# Antibody Fv design against a GspE N-terminal domain-containing protein

The target was the type II secretion system protein GspE N-terminal domain-containing protein from Desulfobacterales.

Target sequence (residues cited without a prefix): MGNEYLTYRFGFMAVQKGFVTPEQVSNALEVQFDENVGAKKHRLIGEILVDMGFMDTSQVNKVLESMSEKPLPLLFDMRV

Starting Fv (heavy chain H:, light chain L:, each numbered sequentially): VH: EVQLVQSGPEVKKPGASIKVSCRASGYKFRYSIITWVRQAPGQGLEWMGWIIPADGITNSAQKFQGRVTMTTDTSTSTAYMEVRSLRSDDTAVYYCARGSLFLPPSTFFDYWGQGTLVTVSS VL: DIVMTQSPLSLPVTLGQPASISCRSSRGLLHSDGNTGLNWFQQRPGQSPRRLIHNVSTRDSGVPDRFSGSGSRTDFTLKISRVEAEDVGVYYCMQLLELPVTFGQGTKVEIK

Backbone model:
């Protein structure tokens, strides 16, 4: 993901679907952050969640499908 | 266990500034939301604003714009709220509270700090 | 801004009796995602606020079942089925539909 909104939206949708917890998403995002800062790795959040064993590829695809049809996460709908 | 521990009470003179800290533990601070709410003596709750530690995005009530700065230090899991140009009507207990980026806003403010009394008197 | 109006502002009750607190919003609080951004908080004397109920009627973990929330659109109610001594304090409703976040004035519950 090259867009912070898309990354946060992926996490929100994955939690809403019951595939992961907010804490699991936060853990994966910290891994992504550390990789981006300390190395040239650029794994997408879905890849990291699969590699950590929190999701499988089928679940990732279901989330991505939902994102193409739905607006931004609820927080951003509050006109933040 | 989730905890928000705030800095201790302070007495200030009008015109000074105050920076209240809120140290979080027991959860992932970076991808959360920290809210600031104050309560003047004998009064109700007043929302001041919030900050997202991951990207530093803030939103504050118009009443406080220009006088209030919210910041975070993710290395220490600590949020800060500064009020400048203090007046006597800024005397209040200042609270921090948390929310999650990955849950609906109706689930926010589930944990609160213990509060920081700031007294502004000449 | 969404104005939140509570009644009554002072509520003396007898131990073991029910208590009921009304909260009215100046606009409907139903969000397009199906959630209603109306929460209830309890503030015991000398303590921080504690969330009791979120999304109108969902009790937080550890909140006794004598607390219940109901309502829709603009009219909401917090009920305590049997008031206990530990329920003394000020109760606030809060809306999270839009910024700025706004609270009701508070309802002080006392044992008479």
């Amino acid at each position: 993901m090259g867009n912070e909104y898309l990354t946060y939206r992926f996490g929100f949708m994955a939690v809403q679907k019951g595939f992961v917890t907010p804490e699991q998403v936060s853990n994966a995002l910290e891994v992504q952050f550390d990789e981006n800062v300390g190395a040239k790795k650029h794994r997408l959040i879905g890849e990291i969640l699969v590699d950590m064993g929190f999701m499988d590829t089928s679940q990732v695809n279901k989330v991505l499908e939902s994102m193409s049809e739905k607006p931004l996460p609820l927080l951003f709908d509050m006109r933040v | 266990e989730v905890q928000l521990v705030q800095s201790g009470p302070e007495v200030k003179k009008p015109g000074a500034s105050i920076k209240v800290s809120c140290r979080a533990s027991g959860y992932k601070f970076r991808y959360s939301i920290i809210t600031w709410v104050r309560q003047a003596p004998g009064q109700g709750l007043e929302w001041m604003g919030w900050i997202i530690p991951a990207d530093g995005i803030t939103n504050s009530a118009q009443k406080f714009q220009g006088r209030v700065t919210m910041t975070t230090d993710t290395s220490t899991s600590t949020a800060y709220m500064e009020v400048r140009s203090l007046r006597s009507d800024d005397t209040a207990v200042y609270y921090c509270a948390r929310g999650s980026l990955f849950l609906p806003p109706s689930t926010f403010f589930d944990y609160w700090g213990q509060g920081t009394l700031v007294t502004v008197s000449s | 801004d969404i104005v939140m109006t509570q009644s009554p502002l002072s509520l003396p009750v007898t131990l073991g009796q029910p208590a009921s607190i009304s909260c009215r919003s100046s606009r409907g609080l139903l969000h397009s995602d199906g959630n209603t951004g109306l929460n209830w908080f309890q503030q015991r004397p000398g303590q921080s606020p504690r969330r009791l109920i979120h999304n109108v009627s969902t009790r937080d973990s550890g909140v006794p079942d004598r607390f219940s929330g109901s309502g829709s659109r603009t009219d909401f109610t917090l009920k305590i089925s049997r008031v206990e001594a530990e329920d003394v304090g000020v109760y606030y409703c809060m809306q999270l539909l839009e910024l700025p976040v706004t609270f009701g004035q508070g309802t002080k519950v006392e044992i008479k």

All structures and binding outcomes here were computed, with no affinity measurements behind them.

## H:Arg30Ser

H:Arg30, in CDR-H1, packed against Phe33 on a target helix. Shortening it to serine was predicted to diminish binding. The candidate could not be placed reliably on the target and was dropped. Serine probably lacked the reach to cover the aromatic ring.

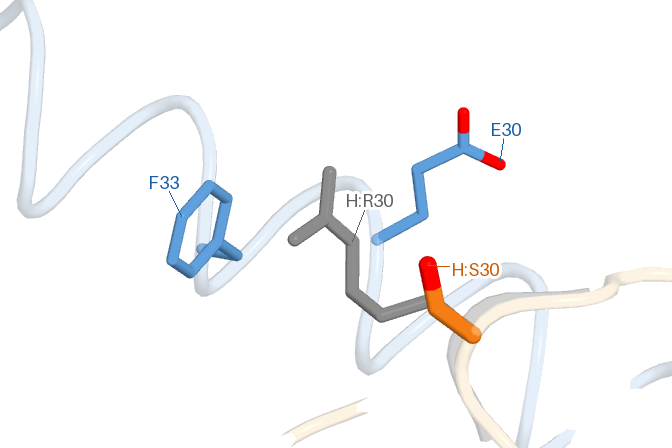
H:Arg30Ser beside Glu30 and Phe33, with the old side chain gray, the new one orange and target residues blue. Dashes in these pictures mark polar contacts in a single prediction; the discussion ignores those that don't recur across predictions.

## L:Leu96Val

L:Leu96, in CDR-L3, rested against Met78. Valine was predicted to boost binding, making this candidate the best design so far. It only grazed Leu74 and Met78, while H:Asp55 gained a hydrogen bond to Tyr8. The smaller side chain may have let the Fv settle more comfortably.

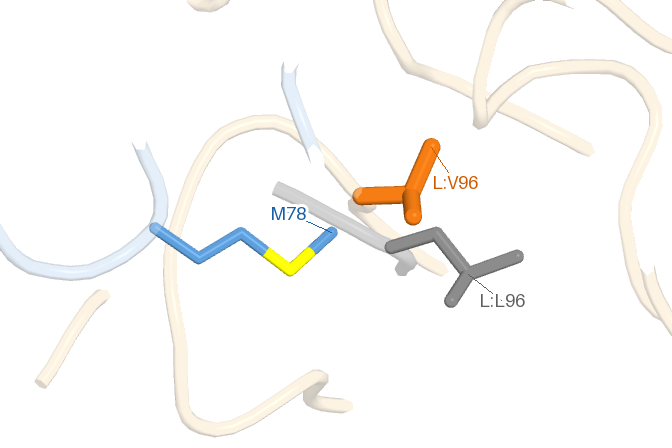
L:Leu96Val with Met78.

## H:Ile52Thr/H:Ser100Asn

H:Ile52 in CDR-H2 packed on Leu75, and H:Ser100 in CDR-H3 brushed Pro22. A boost in binding was predicted for the pair, and both were kept.

The new side chains made only light contact, H:Thr52 with Arg79 and H:Asn100 with Pro22 and Leu75. However, H:Asp55 traded its Tyr8 bond for a salt bridge to Arg79, and H:Ile57 packed on that arginine too. Closer engagement of Arg79 may explain the gain, which could not be assigned to either mutation alone.

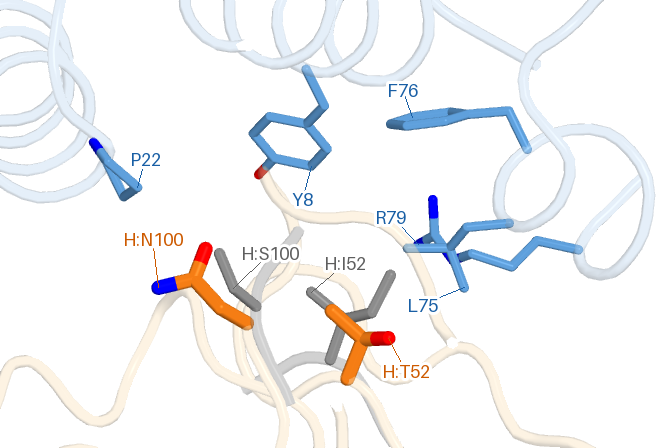
H:Ile52Thr/H:Ser100Asn with Tyr8, Pro22, Leu75, Phe76 and Arg79.

## H:Ser32Tyr/L:Leu99Gly

H:Ser32 in CDR-H1 had no stable target contact, whereas L:Leu99 in CDR-L3 lay against Met78. Together the mutations were predicted to diminish binding sharply, and the candidate was discarded.

The tyrosine found no lasting partner, the glycine hardly reached Met78, and the H:Lys28 salt bridge to Glu30 disappeared. Losing the leucine's hydrophobic cover was a plausible cause, though the two mutations were not separated here.

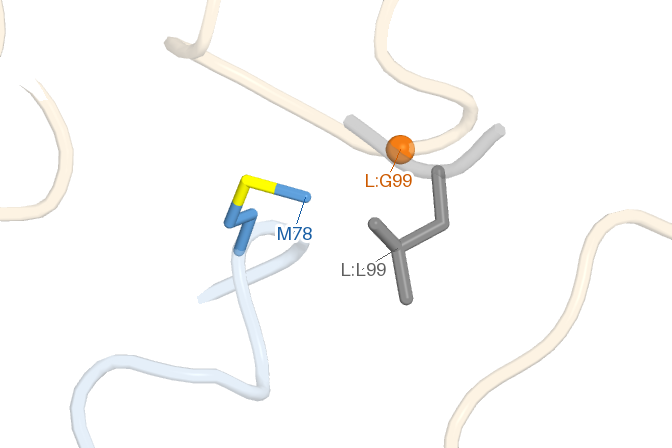
L:Leu99Gly with Met78.

## H:Asp55Asn/H:Leu103Ala

H:Asp55 in CDR-H2 formed the salt bridge to Arg79, and H:Leu103 in CDR-H3 packed on Pro22. This candidate was predicted to boost binding and became the best design so far.

H:Asn55 gave up the bridge and only skimmed Glu4, Tyr8, Arg79 and Val80. H:Ala103 still met Pro22, and its backbone now hydrogen-bonded to Arg79. Elsewhere, H:Arg30 replaced H:Lys28 as the salt-bridge partner of Glu30. Less bulk may have let CDR-H3 approach Arg79, and removing a negative charge near Glu4 may also have helped.

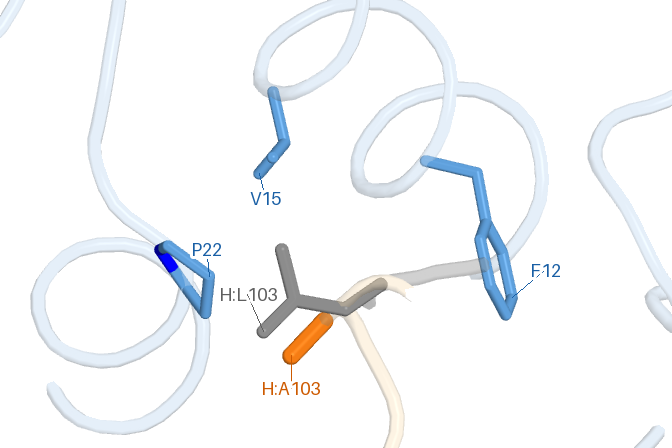
H:Leu103Ala with Phe12, Val15 and Pro22.

## H:Phe102Gly

H:Phe102, in CDR-H3, filled a pocket between helices, lined by Tyr8, Gly11, Phe12, Pro22, Val25 and Leu29. Predicted binding was greatly diminished with glycine, which was not kept. No dependable bound arrangement emerged, suggesting that the buried ring anchored the complex.

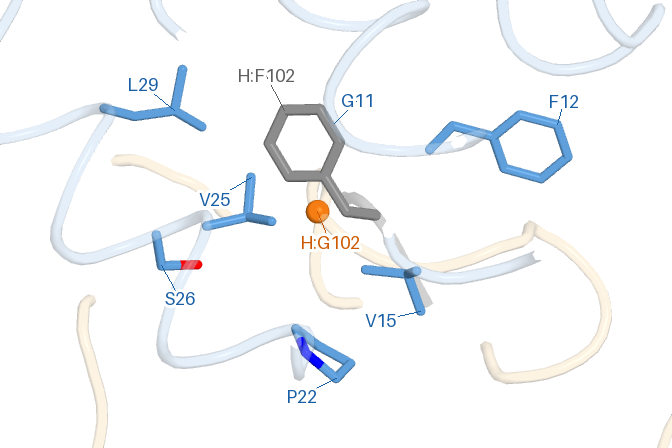
H:Phe102Gly with Gly11, Phe12, Val15, Pro22, Val25, Ser26 and Leu29.

## H:Phe102Tyr

This candidate added a hydroxyl to the same pocket-filling ring. It was predicted to diminish binding severely, so phenylalanine stayed. Tyrosine retained most pocket contacts but lost Pro22, and H:Tyr31 came off Tyr8. The largely nonpolar pocket probably offered neither room nor a partner for the hydroxyl.

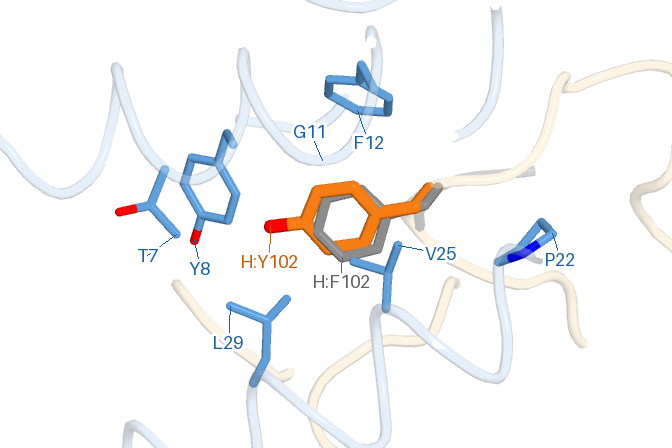
H:Phe102Tyr with Thr7, Tyr8, Gly11, Phe12, Pro22, Val25 and Leu29.

## H:Lys28Pro/L:Ser32Ile

H:Lys28 in CDR-H1 lay along Ser26 and Glu30, while L:Ser32 in CDR-L1 grazed Pro71. Predicted binding was essentially unchanged, and neither mutation was adopted. Proline packed on the same two residues, and isoleucine made no persistent contact. With its salt bridge already gone, the lysine apparently supplied little that proline could not.

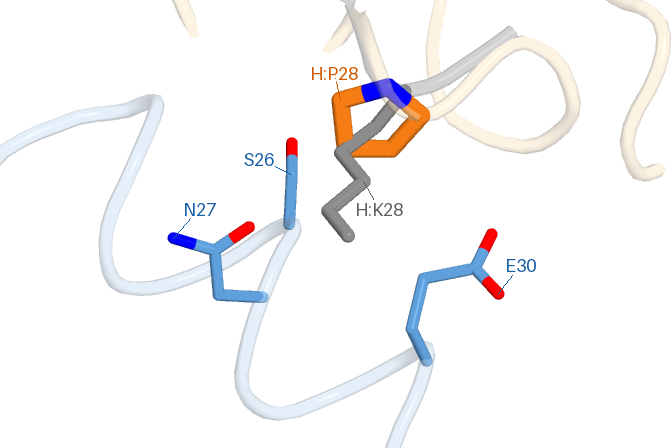
H:Lys28Pro with Ser26, Asn27 and Glu30.

## H:Tyr31Phe/L:His31Tyr

H:Tyr31 in CDR-H1 packed on Tyr8, Ser26, Leu29 and Glu30, here also hydrogen-bonding to the Leu29 backbone. L:His31 in CDR-L1 packed on Leu74. The pair was predicted to leave binding about level and was set aside.

H:Phe31 preserved the packing without the hydrogen bond. L:Tyr31 contacted Pro73 and Leu74 and bonded to the Leu72 backbone. Either the heavy-chain ring mattered more than its hydroxyl, or the two mutations offset each other.

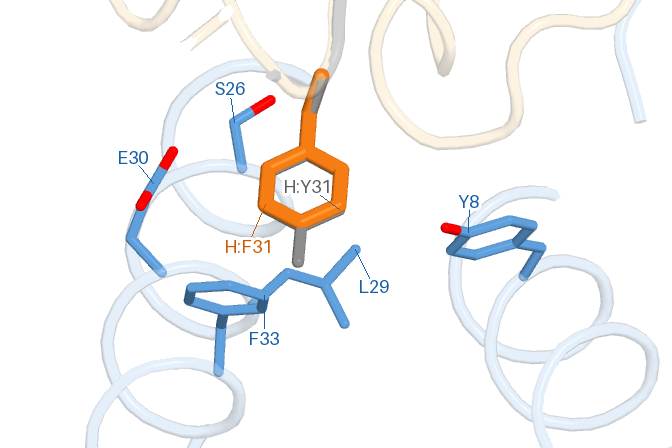
H:Tyr31Phe with Tyr8, Ser26, Leu29, Glu30 and Phe33.

## H:Pro104Tyr

H:Pro104 in CDR-H3 had no regular contact with the target. Tyrosine made little difference to predicted binding, and proline was retained. The new ring reached Phe12, but H:Leu101 shifted from Phe12 to Tyr8, so one contact may simply have replaced another.

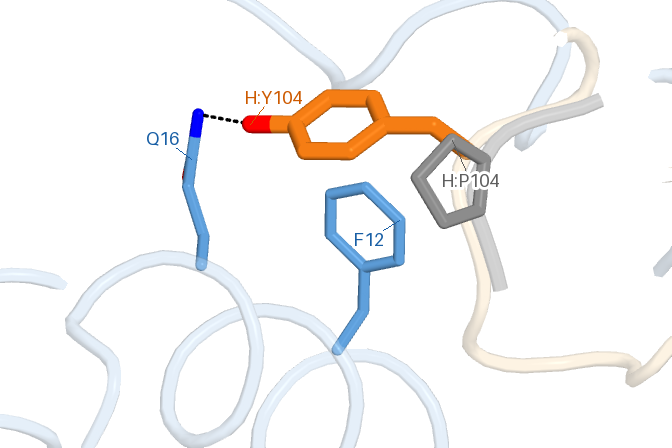
H:Pro104Tyr with Phe12 and Gln16.

## L:Ser32Leu

L:Ser32 sat at the edge of the interface, just touching Pro71. No appreciable change in binding was predicted for leucine, so it was not carried forward. Like isoleucine earlier, it found no steady partner, suggesting that hydrophobic bulk here had nothing to bury.

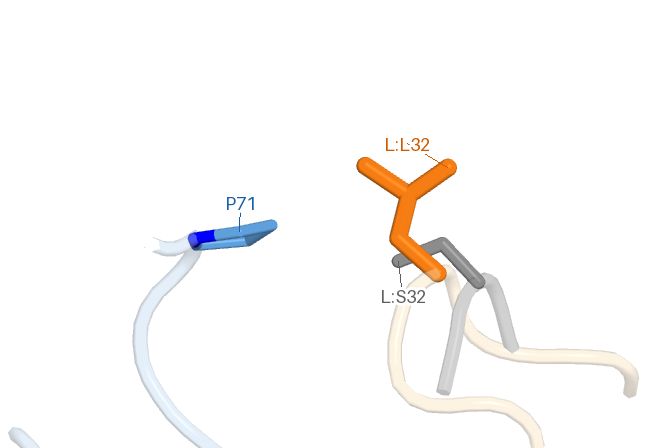
L:Ser32Leu with Pro71.

## H:Ala54Ile/H:Phe102His

H:Ala54 in CDR-H2 lightly touched Glu4 and Tyr8, and H:Phe102 occupied the helical pocket. The combination was predicted to diminish binding heavily and was rejected.

The Fv shifted on the target, isoleucine made no stable contact, and histidine missed Pro22 and Leu29. A smaller, polar ring probably suited the pocket poorly, although the isoleucine could have contributed.

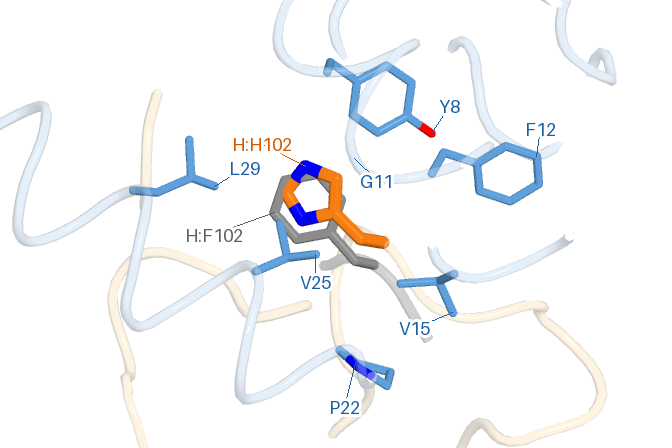
H:Phe102His with Tyr8, Gly11, Phe12, Val15, Pro22, Val25 and Leu29.

## H:Asn59Trp

H:Asn59 in CDR-H2 packed on Met78 and hydrogen-bonded to its backbone. With tryptophan, predicted binding stayed much the same, and the best design so far stood. The indole packed on Met78 without the bond, its larger surface perhaps compensating.

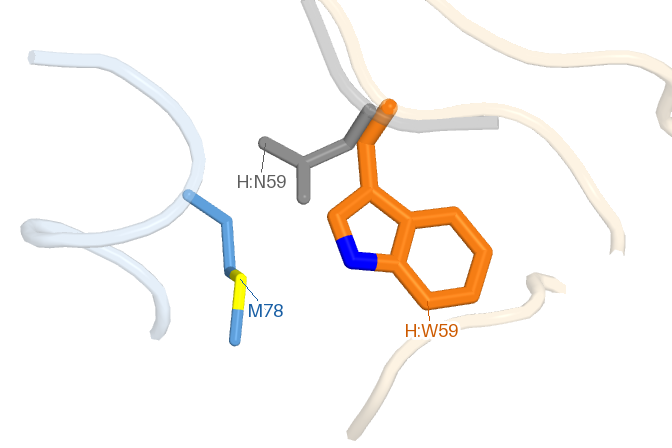
H:Asn59Trp with Met78.

## H:Thr52Glu

In the best design so far, H:Thr52 hydrogen-bonded to the Arg79 backbone. Glutamate was predicted to diminish binding markedly and was dropped.

It packed on Arg79 and formed a salt bridge, but the backbone bond was lost and the Fv moved. H:Ile33 came off Arg79 and H:Trp50 off Leu75. The longer side chain probably disrupted more than its charge pair repaid.

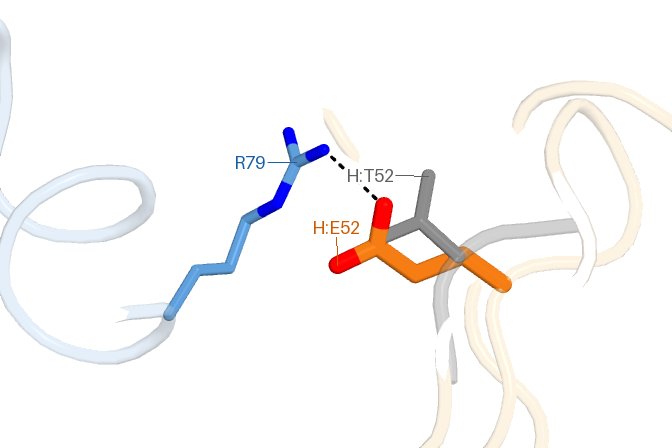
H:Thr52Glu with Arg79.

## H:Arg30Trp/H:Asn100Ile

H:Arg30 packed on Phe33 and paired with Glu30, while H:Asn100 packed on Pro22 and hydrogen-bonded to Ser26. Binding was predicted to diminish steeply, and both original residues stayed.

Tryptophan held no contact, isoleucine only brushed Pro22 and Glu23, and H:Tyr31 lost its packing on Tyr8 and Glu30. Both mutations removed polar interactions with the same helix, so either could have been responsible.

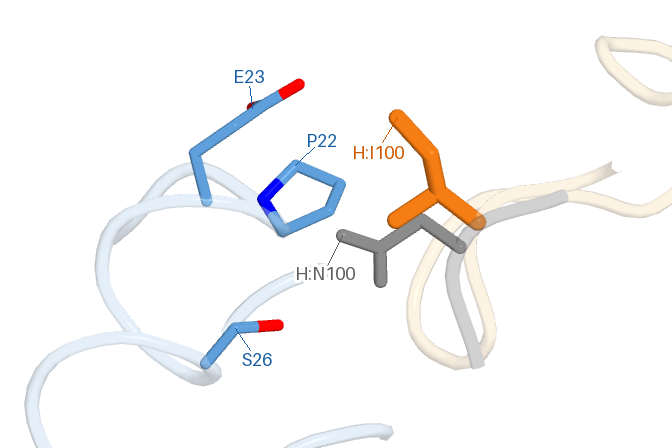
H:Asn100Ile with Pro22, Glu23 and Ser26.

## H:Ser32Tyr

H:Ser32, still without a stable contact, was now mutated alone. Tyrosine was predicted to boost binding, giving a new best design so far.

It only skimmed Glu23 and Ser26, but H:Phe102 added Ser26 to its contacts and L:Asp33 bonded to the Leu74 backbone, while H:Arg30 lost its salt bridge. The benefit may have been indirect, through support of neighboring loops. This pointed to L:Leu99Gly as the cause of the earlier paired loss, although the background had since changed.

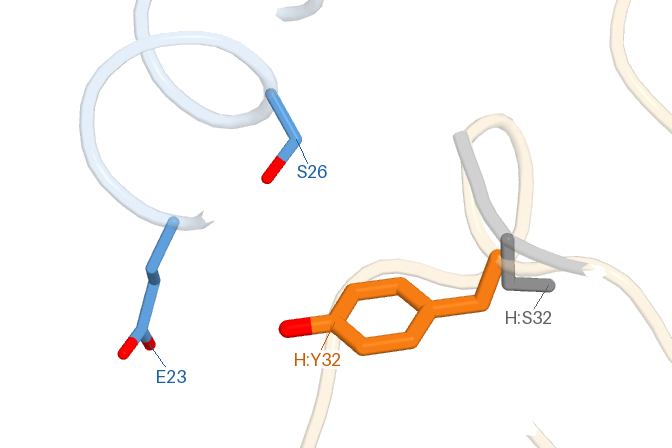
H:Ser32Tyr with Glu23 and Ser26.

## H:Asn55Asp/L:His31Tyr

H:Asn55 lay loosely near Glu4, Tyr8, Arg79 and Val80, and L:His31 packed on Leu74. This candidate was predicted to diminish binding and was not kept.

Aspartate bonded to Tyr8 and restored the Arg79 salt bridge, while tyrosine stayed on Leu74. However, H:Thr52 and H:Leu101 both lost their hydrogen bonds to Arg79. The aspartate may have drawn the arginine away from better partners, though its effect was not isolated.

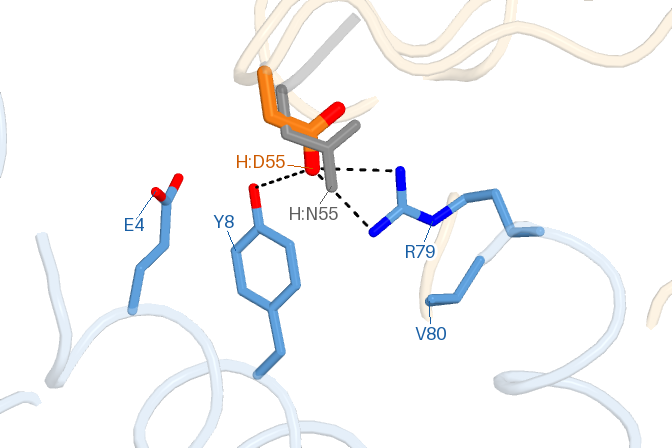
H:Asn55Asp with Glu4, Tyr8, Arg79 and Val80.

## H:Phe102Thr

H:Phe102 now contacted Ser26 as well as the rest of its pocket. Threonine was predicted to diminish binding drastically and was rejected. As with glycine, the complex could not be modelled with confidence, probably because a short, polar side chain left the pocket unfilled.

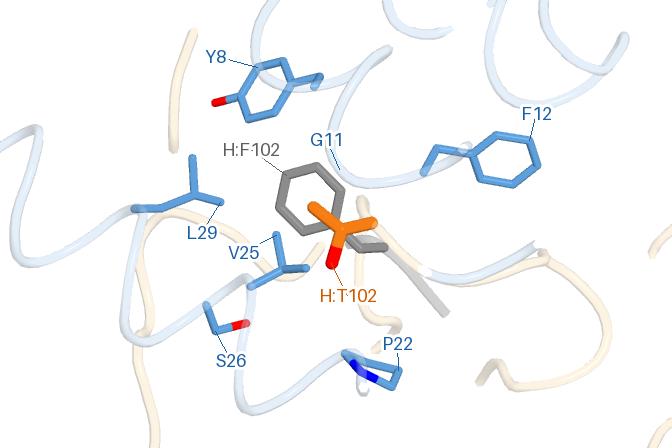
H:Phe102Thr with Tyr8, Gly11, Phe12, Pro22, Val25, Ser26 and Leu29.

## Final design and what the predictions favor

The best design overall carried H:Ser32Tyr/H:Ile52Thr/H:Asp55Asn/H:Ser100Asn/H:Leu103Ala/L:Leu96Val. Together these were predicted to boost binding greatly over the start, with a confidently modelled interface.

Final Fv: VH: EVQLVQSGPEVKKPGASIKVSCRASGYKFRYYIITWVRQAPGQGLEWMGWITPANGITNSAQKFQGRVTMTTDTSTSTAYMEVRSLRSDDTAVYYCARGNLFAPPSTFFDYWGQGTLVTVSS VL: DIVMTQSPLSLPVTLGQPASISCRSSRGLLHSDGNTGLNWFQQRPGQSPRRLIHNVSTRDSGVPDRFSGSGSRTDFTLKISRVEAEDVGVYYCMQVLELPVTFGQGTKVEIK

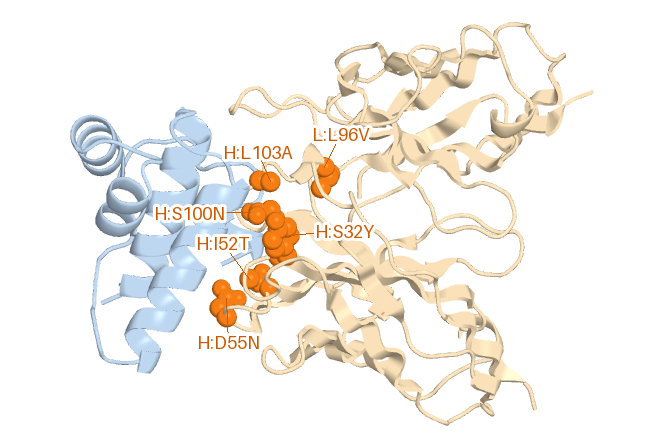
The final complex, with the target pale blue, the Fv pale orange and the mutated side chains as orange spheres.

Above all, the predictions favored phenylalanine at H:102, in the pocket formed by Tyr8, Gly11, Phe12, Pro22, Val25 and Leu29. Every candidate with a smaller or more polar residue there fared far worse. Along the adjoining helix, they favored arginine at H:30 against Phe33, aromatic rings at H:31 and H:32, and asparagine at H:100 bonding to Ser26.

On the target's C-terminal stretch, the preferred arrangement held Arg79 through hydrogen bonds from H:Thr52 and the backbones of H:Leu101 and H:Ala103, with neutral asparagine at H:55. H:Trp50 and L:Leu99 covered Leu75, L:Leu99 and H:Asn59 covered Met78, and valine was preferred to leucine at L:96.

The predictions argued against acidic residues at H:52 or H:55, despite the salt bridges they made, and probably against stripping the side chain from L:99. Extra bulk at H:59, H:104 or L:32 brought no predicted gain.